Substitutions in a minibinder against a CAP domain-containing protein

The target was a CAP domain-containing protein from Pacificibacter, possibly a single domain of it, with the sequence: MLKKTLMGLCAALSLTACQSQTGVGFAQPVPVQVGGVNTAVAAEGEVLAAVNAERASYGLQPLVYNGLLTRAARAHVEDMVRTGIFSHTGSNGGTAADRARHVGYQYCIVGENISMGHASIQAAVQGWMASKGHRDNILNRRFNEIGIGIGEGGRYVTDFGSRC

The starting design was an 87-residue minibinder: MKLKKGKIILIIGKDFVEYSLLLVDEETGEGPSSSVLQILPGDDKEELNKRLENYLEEVKEFIDENNVEITVEEKDGIKTITYKAKD

A model of the two together, with the target as the first chain:
């Protein structure tokens, strides 16, 4: 029913940056000492700060960045960019919960917000806050960890969790 | 909330609920968004029920502002409800 719409464009050209940057060739013995200057990591930090600013305005404790959830979120946003599909279900049929388990995150509860088309991180977070259902993930007291993926076309994935 | 043409999809499973706003507003630049909440099997479903209530409140706003065609599919215990704005 909904599949027809292809976004047909599928992943034509967008892959360039994704492919080459994860090459871990032998020669990366020097650690990347400047985590804050990596623009992808900086943008993820900006999403985290915006989400936590919203939580603070409701008297909630901040969510803590989680590397496992971030790997899951990055994988999903990359899948959506590559395929053009906008869904919580990945191209392999996997759900947000499946992705969390795949990266070794043993959740007791997990949620996911996704969006696309926003020109800025603030617009994406405000768009989520304007919808009760998306806001409920950001403001859920049971969540204490978050992972973040950002892709072209203003695509954002936030995975929320709490471990058992 | 100003919801425009397009559709809302609500998916209700045994241990999860999902809500997609596939709405487009050319003036505001609103793009699609979606959320899902998943709990463990056997966990208390009160949180899923409250989440579903919040989704349905937003659906009610959409129905109040549009002529809406509703389609229901159910497969393997998962119910999918599509609310599509008519032209």
């Amino acid at each position: 029913m909904l599949k027809k719409t292809l976004m047909g464009l599928c992943a034509a050209l967008s892959l360039t940056a994704c492919q080459s940057q994860t090459g871990v060739g032998f020669a990366q013995p020097v650690p990347v000492q400047v985590g804050g200057v990596n623009t992808a990591v900086a943008a993820e930090g900006e999403v985290l700060a915006a989400v936590n600013a919203e939580r603070a305005s409701y008297g909630l404790q901040p969510l803590v960045y989680n590397g496992l959830l971030t790997r899951a979120a990055r994988a999903h946003v990359e899948d959506m960019v590559r395929t053009g599909i906008f869904s919580h279900t990945g191209s392999n049929g996997g759900t947000a919960a499946d992705r969390a388990r795949h990266v070794g995150y043993q959740y007791c509860i997990v949620g996911e917000n996704i969006s696309m088309g926003h020109a800025s991180i603030q617009a994406a977070v405000q768009g989520w806050m304007a919808s009760k259902g998306h806001r409920d993930n950001i403001l859920n007291r049971r969540f204490n960890e978050i992972g973040i993926g950002i892709g072209e076309g203003g695509r954002y994935v936030t995975d929320f969790g709490s471990r058992c | 909330m100003k919801l425009k043409k397009g559709k809302i999809i609500l998916i209700i499973g045994k241990d999860f609920v999902e809500y997609s706003l596939l709405l487009v507003d050319e003036e505001t630049g609103e793009g699609p968004s979606s959320s899902v909440l998943q709990i463990l099997p056997g966990d208390d479903k009160e949180e899923l029920n409250k989440r579903l209530e919040n989704y349905l409140e937003e659906v009610k706003e959409f129905i109040d502002e549009n002529n809406v065609e509703i389609t229901v599919e159910e497969k393997d215990g998962i119910k999918t409800i599509t609310y599509k704005a008519k032209d």

The site centred on target strand residues C108 to M116, flanked by F86 and H88 and by a helix beginning near K132. The binder's third strand ran alongside the target strand, with binder P32, S34, V36 and Q38 forming backbone hydrogen bonds to target M116, I114, E112 and V110, respectively. The binder's second strand and first helix added side-chain contacts.

All structures and binding effects described here were predicted by computation, and none was measured. Each trial altered the incumbent, the best design up to that point, and was compared with it. Substitutions always refer to the binder.

Trial 1 was E58->K, in the first helix, where the glutamate had rested against target S131 and hydrogen-bonded to it. The modelled interaction became far weaker, and the starting design remained the incumbent. The variant could not be placed reliably on the target. A positive charge was probably ill-suited to this spot, since the start of a helix tends to favor negative groups and target K132 lay close by.

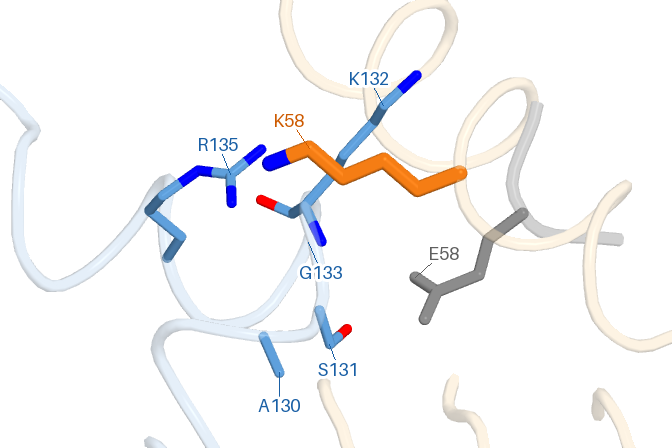
E58->K is overlaid on the earlier pose near target S131, K132 and G133, with the old side chain gray, the new one orange and target residues blue. Here and below, any dashes link polar atoms that lie close in one sampled model; the text follows the consensus of the predictions, so the two can differ.

Trial 2, S33->G, removed a third-strand side chain that had touched target S115 and H134 and hydrogen-bonded to the latter. The result was a much weaker modelled interaction, with no dependable binding arrangement. Besides giving up those contacts, glycine may have made the pairing strand too flexible.

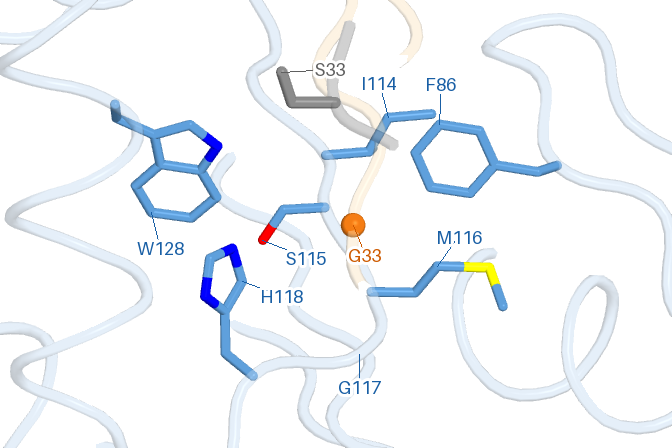
S33->G is overlaid on the earlier pose beside target I114, S115 and M116.

Trial 3 made R51->S in the first helix. The arginine had formed a salt bridge with target D136 and a hydrogen bond with N137. The modelled interaction grew stronger, and this variant became the incumbent. The serine only grazed D136, but binder S35 gained hydrogen bonds to target N113 and H134, and binder Y19 reached G133, while the backbone of binder S34 lost its bond to H134. Removing a long side chain may have let the neighbouring strands settle better, outweighing the salt bridge.

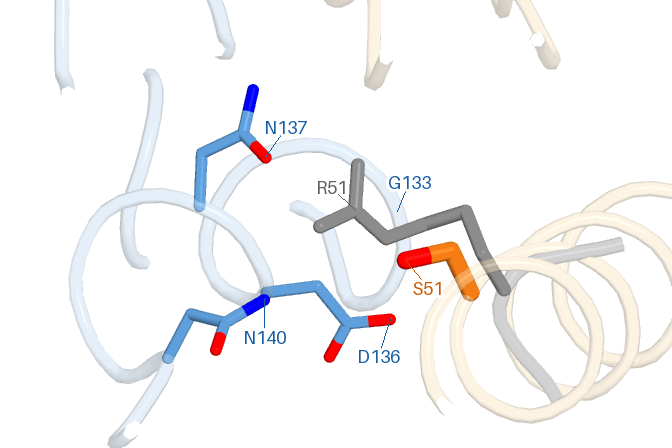
R51->S is shown with target G133, D136, N137 and N140.

In trial 4, V36->I enlarged a residue that lay against target H88 and E112, with backbone bonds to E112 and N137. The modelled interaction stayed about the same, so the substitution was not kept. Isoleucine reproduced those contacts, although binder Q38 lost its packing with target Y107 and V110 and binder S51 gained a bond to D136. The extra carbon apparently fitted without adding anything useful.

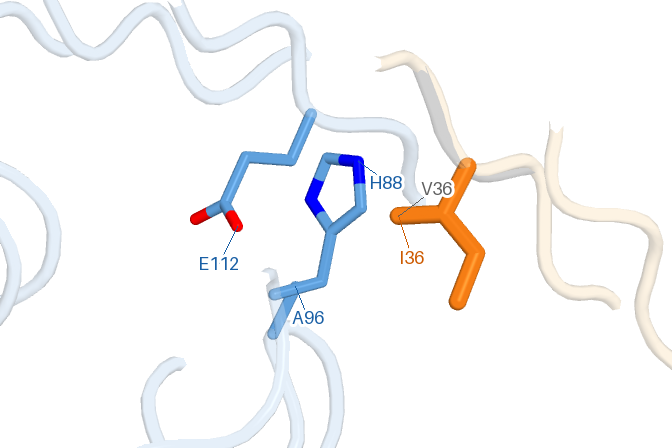
V36->I is shown with target H88, A96 and E112.

Trial 5 tested E58->D. In the incumbent, the glutamate hydrogen-bonded to target S131 and to the backbone of K132 and G133. There was no appreciable change in the modelled interaction, and glutamate stayed. Aspartate preserved these bonds and also touched K132. Taken with the lysine result, this suggested that a carboxylate capping the target helix mattered more than side-chain length.

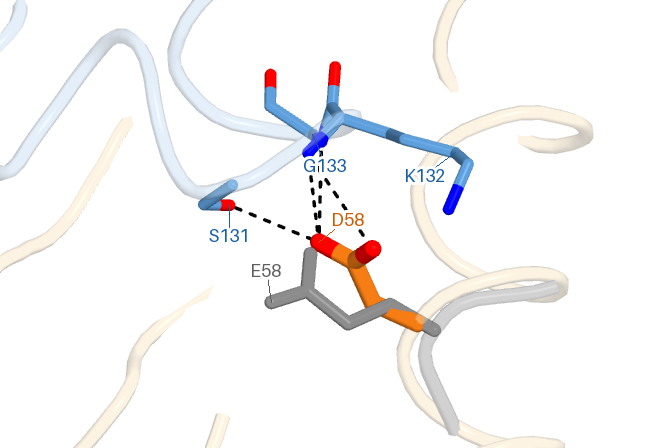
E58->D is shown with target S131, K132 and G133.

Trial 6 introduced P32->L, where proline had nestled against target F86 and M116 and paired with the M116 backbone. The modelled interaction was essentially unchanged, and the incumbent stood. Leucine made the same contacts, though binder S33 no longer touched target S115. The proline ring therefore seemed dispensable at this hydrophobic patch.

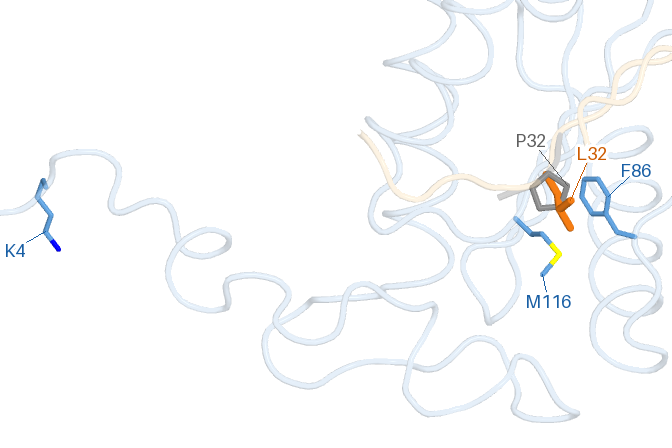
P32->L is shown with target F86 and M116.

Trial 7, E30->D, shortened a third-strand residue that had leaned on target H118. This left the modelled interaction much as it was, and glutamate was retained. Aspartate kept the contact and added a hydrogen bond to H118. At the edge of the interface, such a bond may gain little over a bond to water.

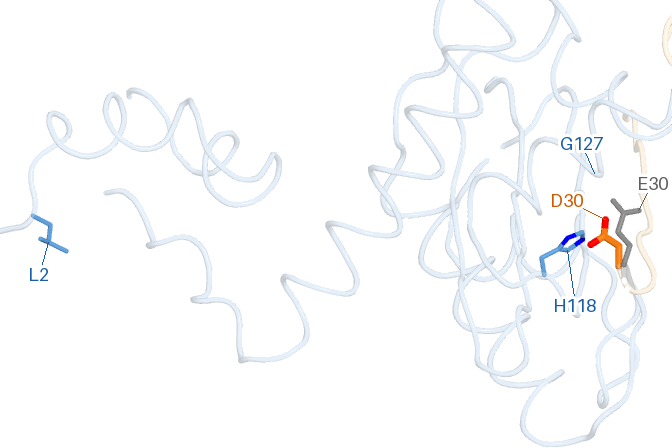
E30->D is shown with target L2, H118 and G127.

In trial 8, Y19->L replaced a second-strand aromatic ring that had covered target G133 and H134. The modelled interaction became neither stronger nor weaker to any real degree, and tyrosine stayed. Leucine made no consistent target contact. Binder S35 exchanged its bond to H134 for bonds to N137 and the G133 backbone, and the backbone of binder S34 regained H134. These rearrangements may have compensated for the missing ring.

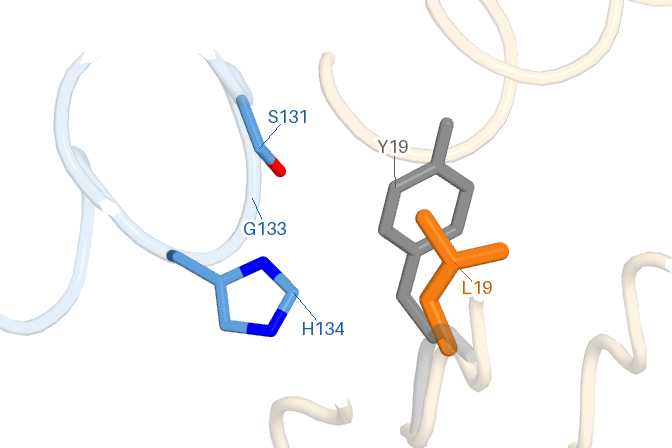
Y19->L is shown with target S131, G133 and H134.

Trial 9 applied P32->F to the proline beside target F86 and M116. The modelled interaction weakened, and the variant was set aside. Phenylalanine kept both contacts and the backbone pairing, but binder L22 lost touch with F86. Since leucine had been tolerated, the larger, rigid ring may have crowded the patch.

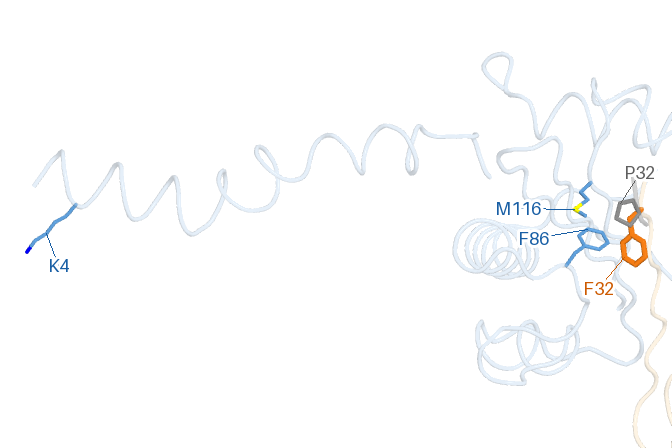
P32->F is shown with target K4, F86 and M116.

Trial 10, E30->K, reversed the charge of the residue next to target H118. The modelled interaction held roughly steady, and the incumbent was unchanged. Lysine still lay against H118. With glutamate, aspartate and lysine performing alike, charge appeared unimportant here.

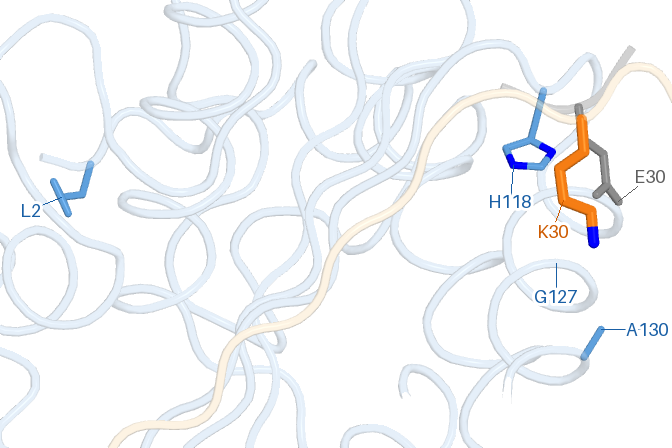
E30->K is shown with target L2, H118, G127 and A130.

Trial 11 was Q38->I. The third-strand glutamine had contacted target A97, Y107 and V110 and paired with the V110 backbone. Little changed in the strength of the modelled interaction, and the substitution was dropped. Isoleucine traded Y107 for A96 and kept the rest, suggesting that the glutamine's polar amide was not needed.

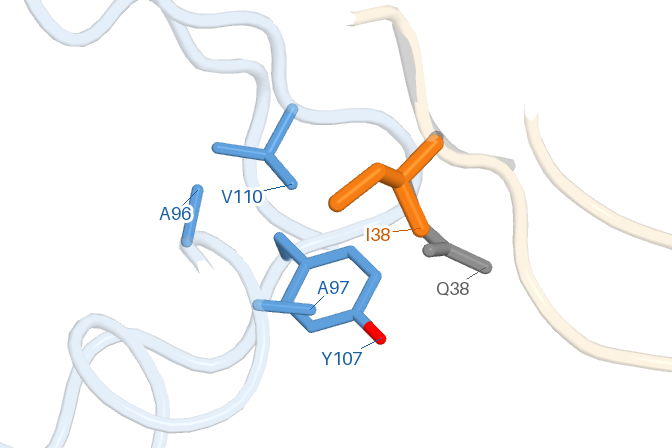
Q38->I is shown with target A96, A97, Y107 and V110.

Trial 12, Q38->F, placed an aromatic ring where the same glutamine had met target A97, Y107 and V110. Again the modelled interaction was comparable to the incumbent's, and glutamine remained. Phenylalanine touched T95, A97 and V110 and preserved the pairing, so this position probably contributed mainly through its backbone. Binder L22 lost target F86 here too, making that loss alone an unlikely explanation for trial 9.

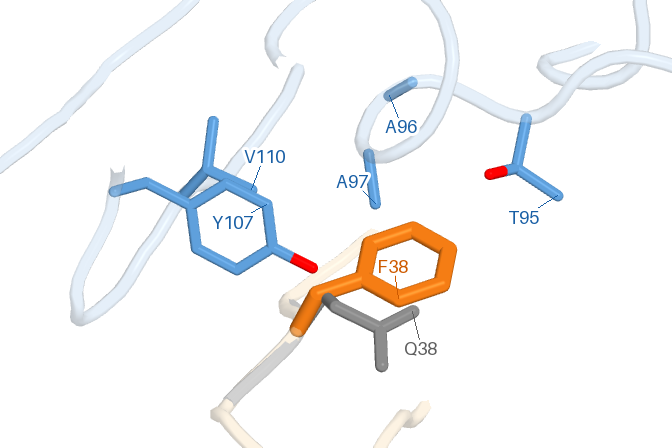
Q38->F is shown with target T95, A96, A97, Y107 and V110.

In trial 13, G31->Y added a side chain to a third-strand position that had only brushed target M116. A stronger modelled interaction resulted, and the variant, carrying both S51 and Y31, became the incumbent. The tyrosine lay against target G117 and H118. Its ring probably covered loop surface that glycine had left unused, and replacing glycine may also have steadied the strand.

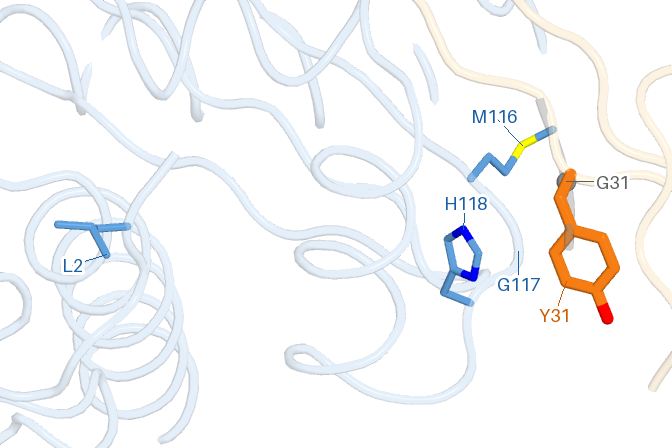
G31->Y is shown with target M116, G117 and H118.

Trial 14 made S34->L in the middle of the pairing strand. The serine had sat against target H88 and I114, hydrogen-bonding to H88 through both side chain and backbone and pairing with the I114 backbone. The modelled interaction weakened sharply, and the variant was discarded. No credible placement on the target emerged. Leucine lacks a hydroxyl for H88 and was probably too bulky for the space.

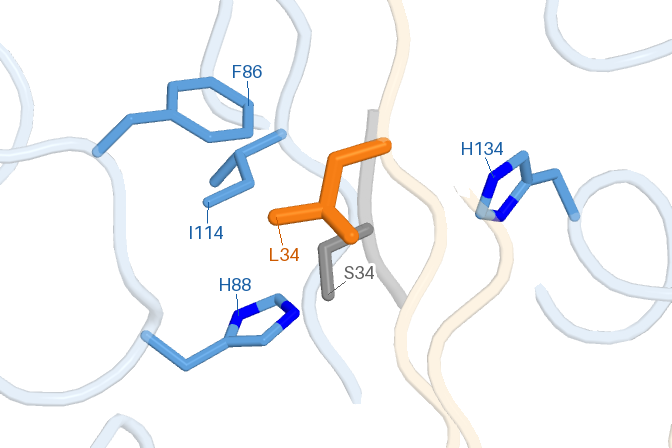
S34->L is overlaid on the earlier pose near target F86, H88, I114 and H134.

Trial 15, V36->N, put a polar group in place of the valine lying against target H88 and E112. The modelled interaction got weaker, so valine was kept. Asparagine retained the backbone bonds and added a bond to the E112 backbone, but no longer packed against that residue. Contacts elsewhere were reshuffled, including a new salt bridge between binder D43 and target R142. As isoleucine had been tolerated, the position seemed to prefer a nonpolar, strand-favoring side chain.

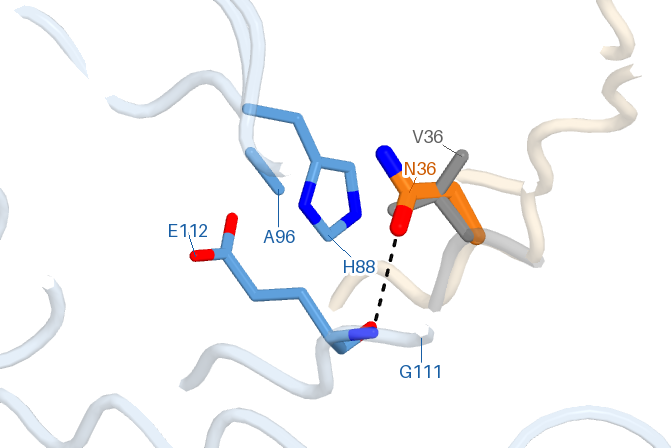
V36->N is shown with target H88, A96, G111 and E112.

Trial 16 tested S34->E, replacing the serine that sat against target H88 and I114 and bonded to both. The modelled interaction was far weaker, and the incumbent stood. Glutamate kept the I114 pairing, reached F86 and bonded to the H88 backbone in place of the serine's bonds to that residue. Despite some gains elsewhere, binder E18 lost target H88, and binder Y19 lost G133 and H134. With both leucine and glutamate faring poorly, limited room was the likeliest common cause.

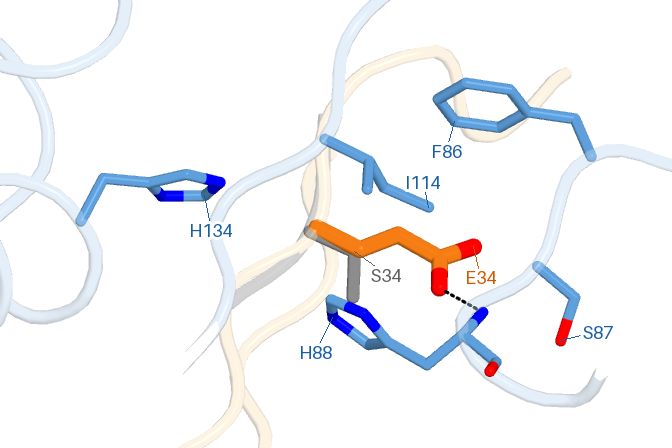
S34->E is shown with target F86, S87, H88, I114 and H134.

Trial 17 was P32->I, at the proline that contacted target F86 and M116. A large weakening of the modelled interaction followed, and proline stayed. Isoleucine kept the proline's contacts, and only the backbone bond from binder S34 to target H88 was lost, which hardly explained so large an effect. Branching close to the backbone may have fitted worse than leucine's shape, although leucine had been tested before Y31 was present.

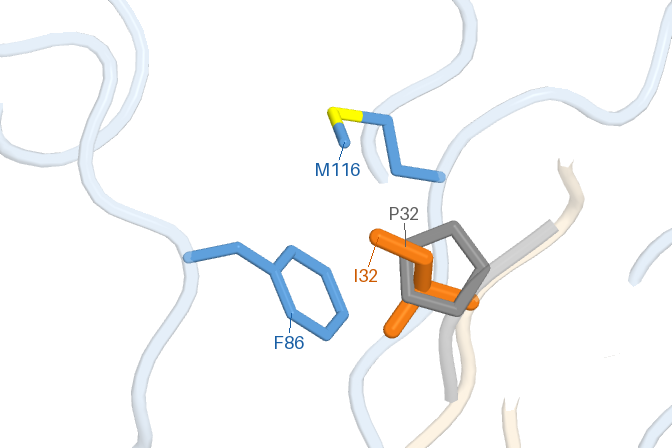
P32->I is shown with target F86 and M116.

Trial 18, L37->V, shortened a third-strand residue that had rested on target I109 and F143. The modelled interaction became much weaker, and the substitution was not adopted. Valine left both residues and made only glancing contact with N137. The binder shifted position, with its Y19 losing target G133 and its L21 and S33 losing their packing with H134. Leucine's reach to the hydrophobic patch probably helped anchor the whole arrangement.

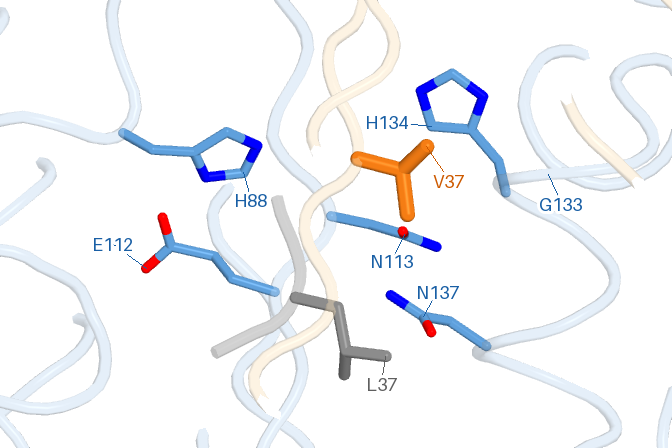
L37->V is shown with the earlier binder overlaid on the new pose, near target N113, G133, H134 and N137.

The best design overall was G31->Y + R51->S. Its modelled interaction was far stronger than that of the starting design, and its interface was predicted with confidence. Its sequence was: MKLKKGKIILIIGKDFVEYSLLLVDEETGEYPSSSVLQILPGDDKEELNKSLENYLEEVKEFIDENNVEITVEEKDGIKTITYKAKD

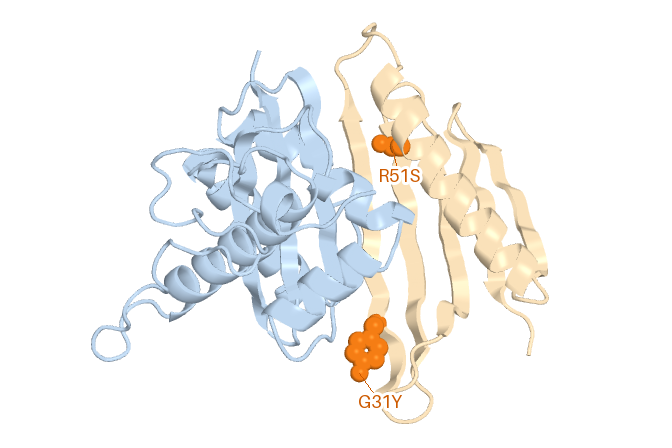
The final complex is shown with the target pale blue, the binder pale orange and the side chains that differ from the start as orange spheres.

Overall, the predictions favored a binder strand paired with the target backbone from V110 to M116. Along that strand, they favored tyrosine at binder position 31 against target G117 and H118, proline or leucine at 32 against F86 and M116, and serines at 33 and 34 for H134 and H88. Position 36 suited valine or isoleucine, and 37 needed leucine's reach to target I109 and F143. In the binder helix, they favored serine over arginine at 51 and an acidic residue at 58, facing target S131 to G133. Binder positions 19, 30 and 38 tolerated the alternatives tried. The predictions argued against phenylalanine or isoleucine at 32, glycine at 33, larger side chains at 34, asparagine at 36, valine at 37 and lysine at 58.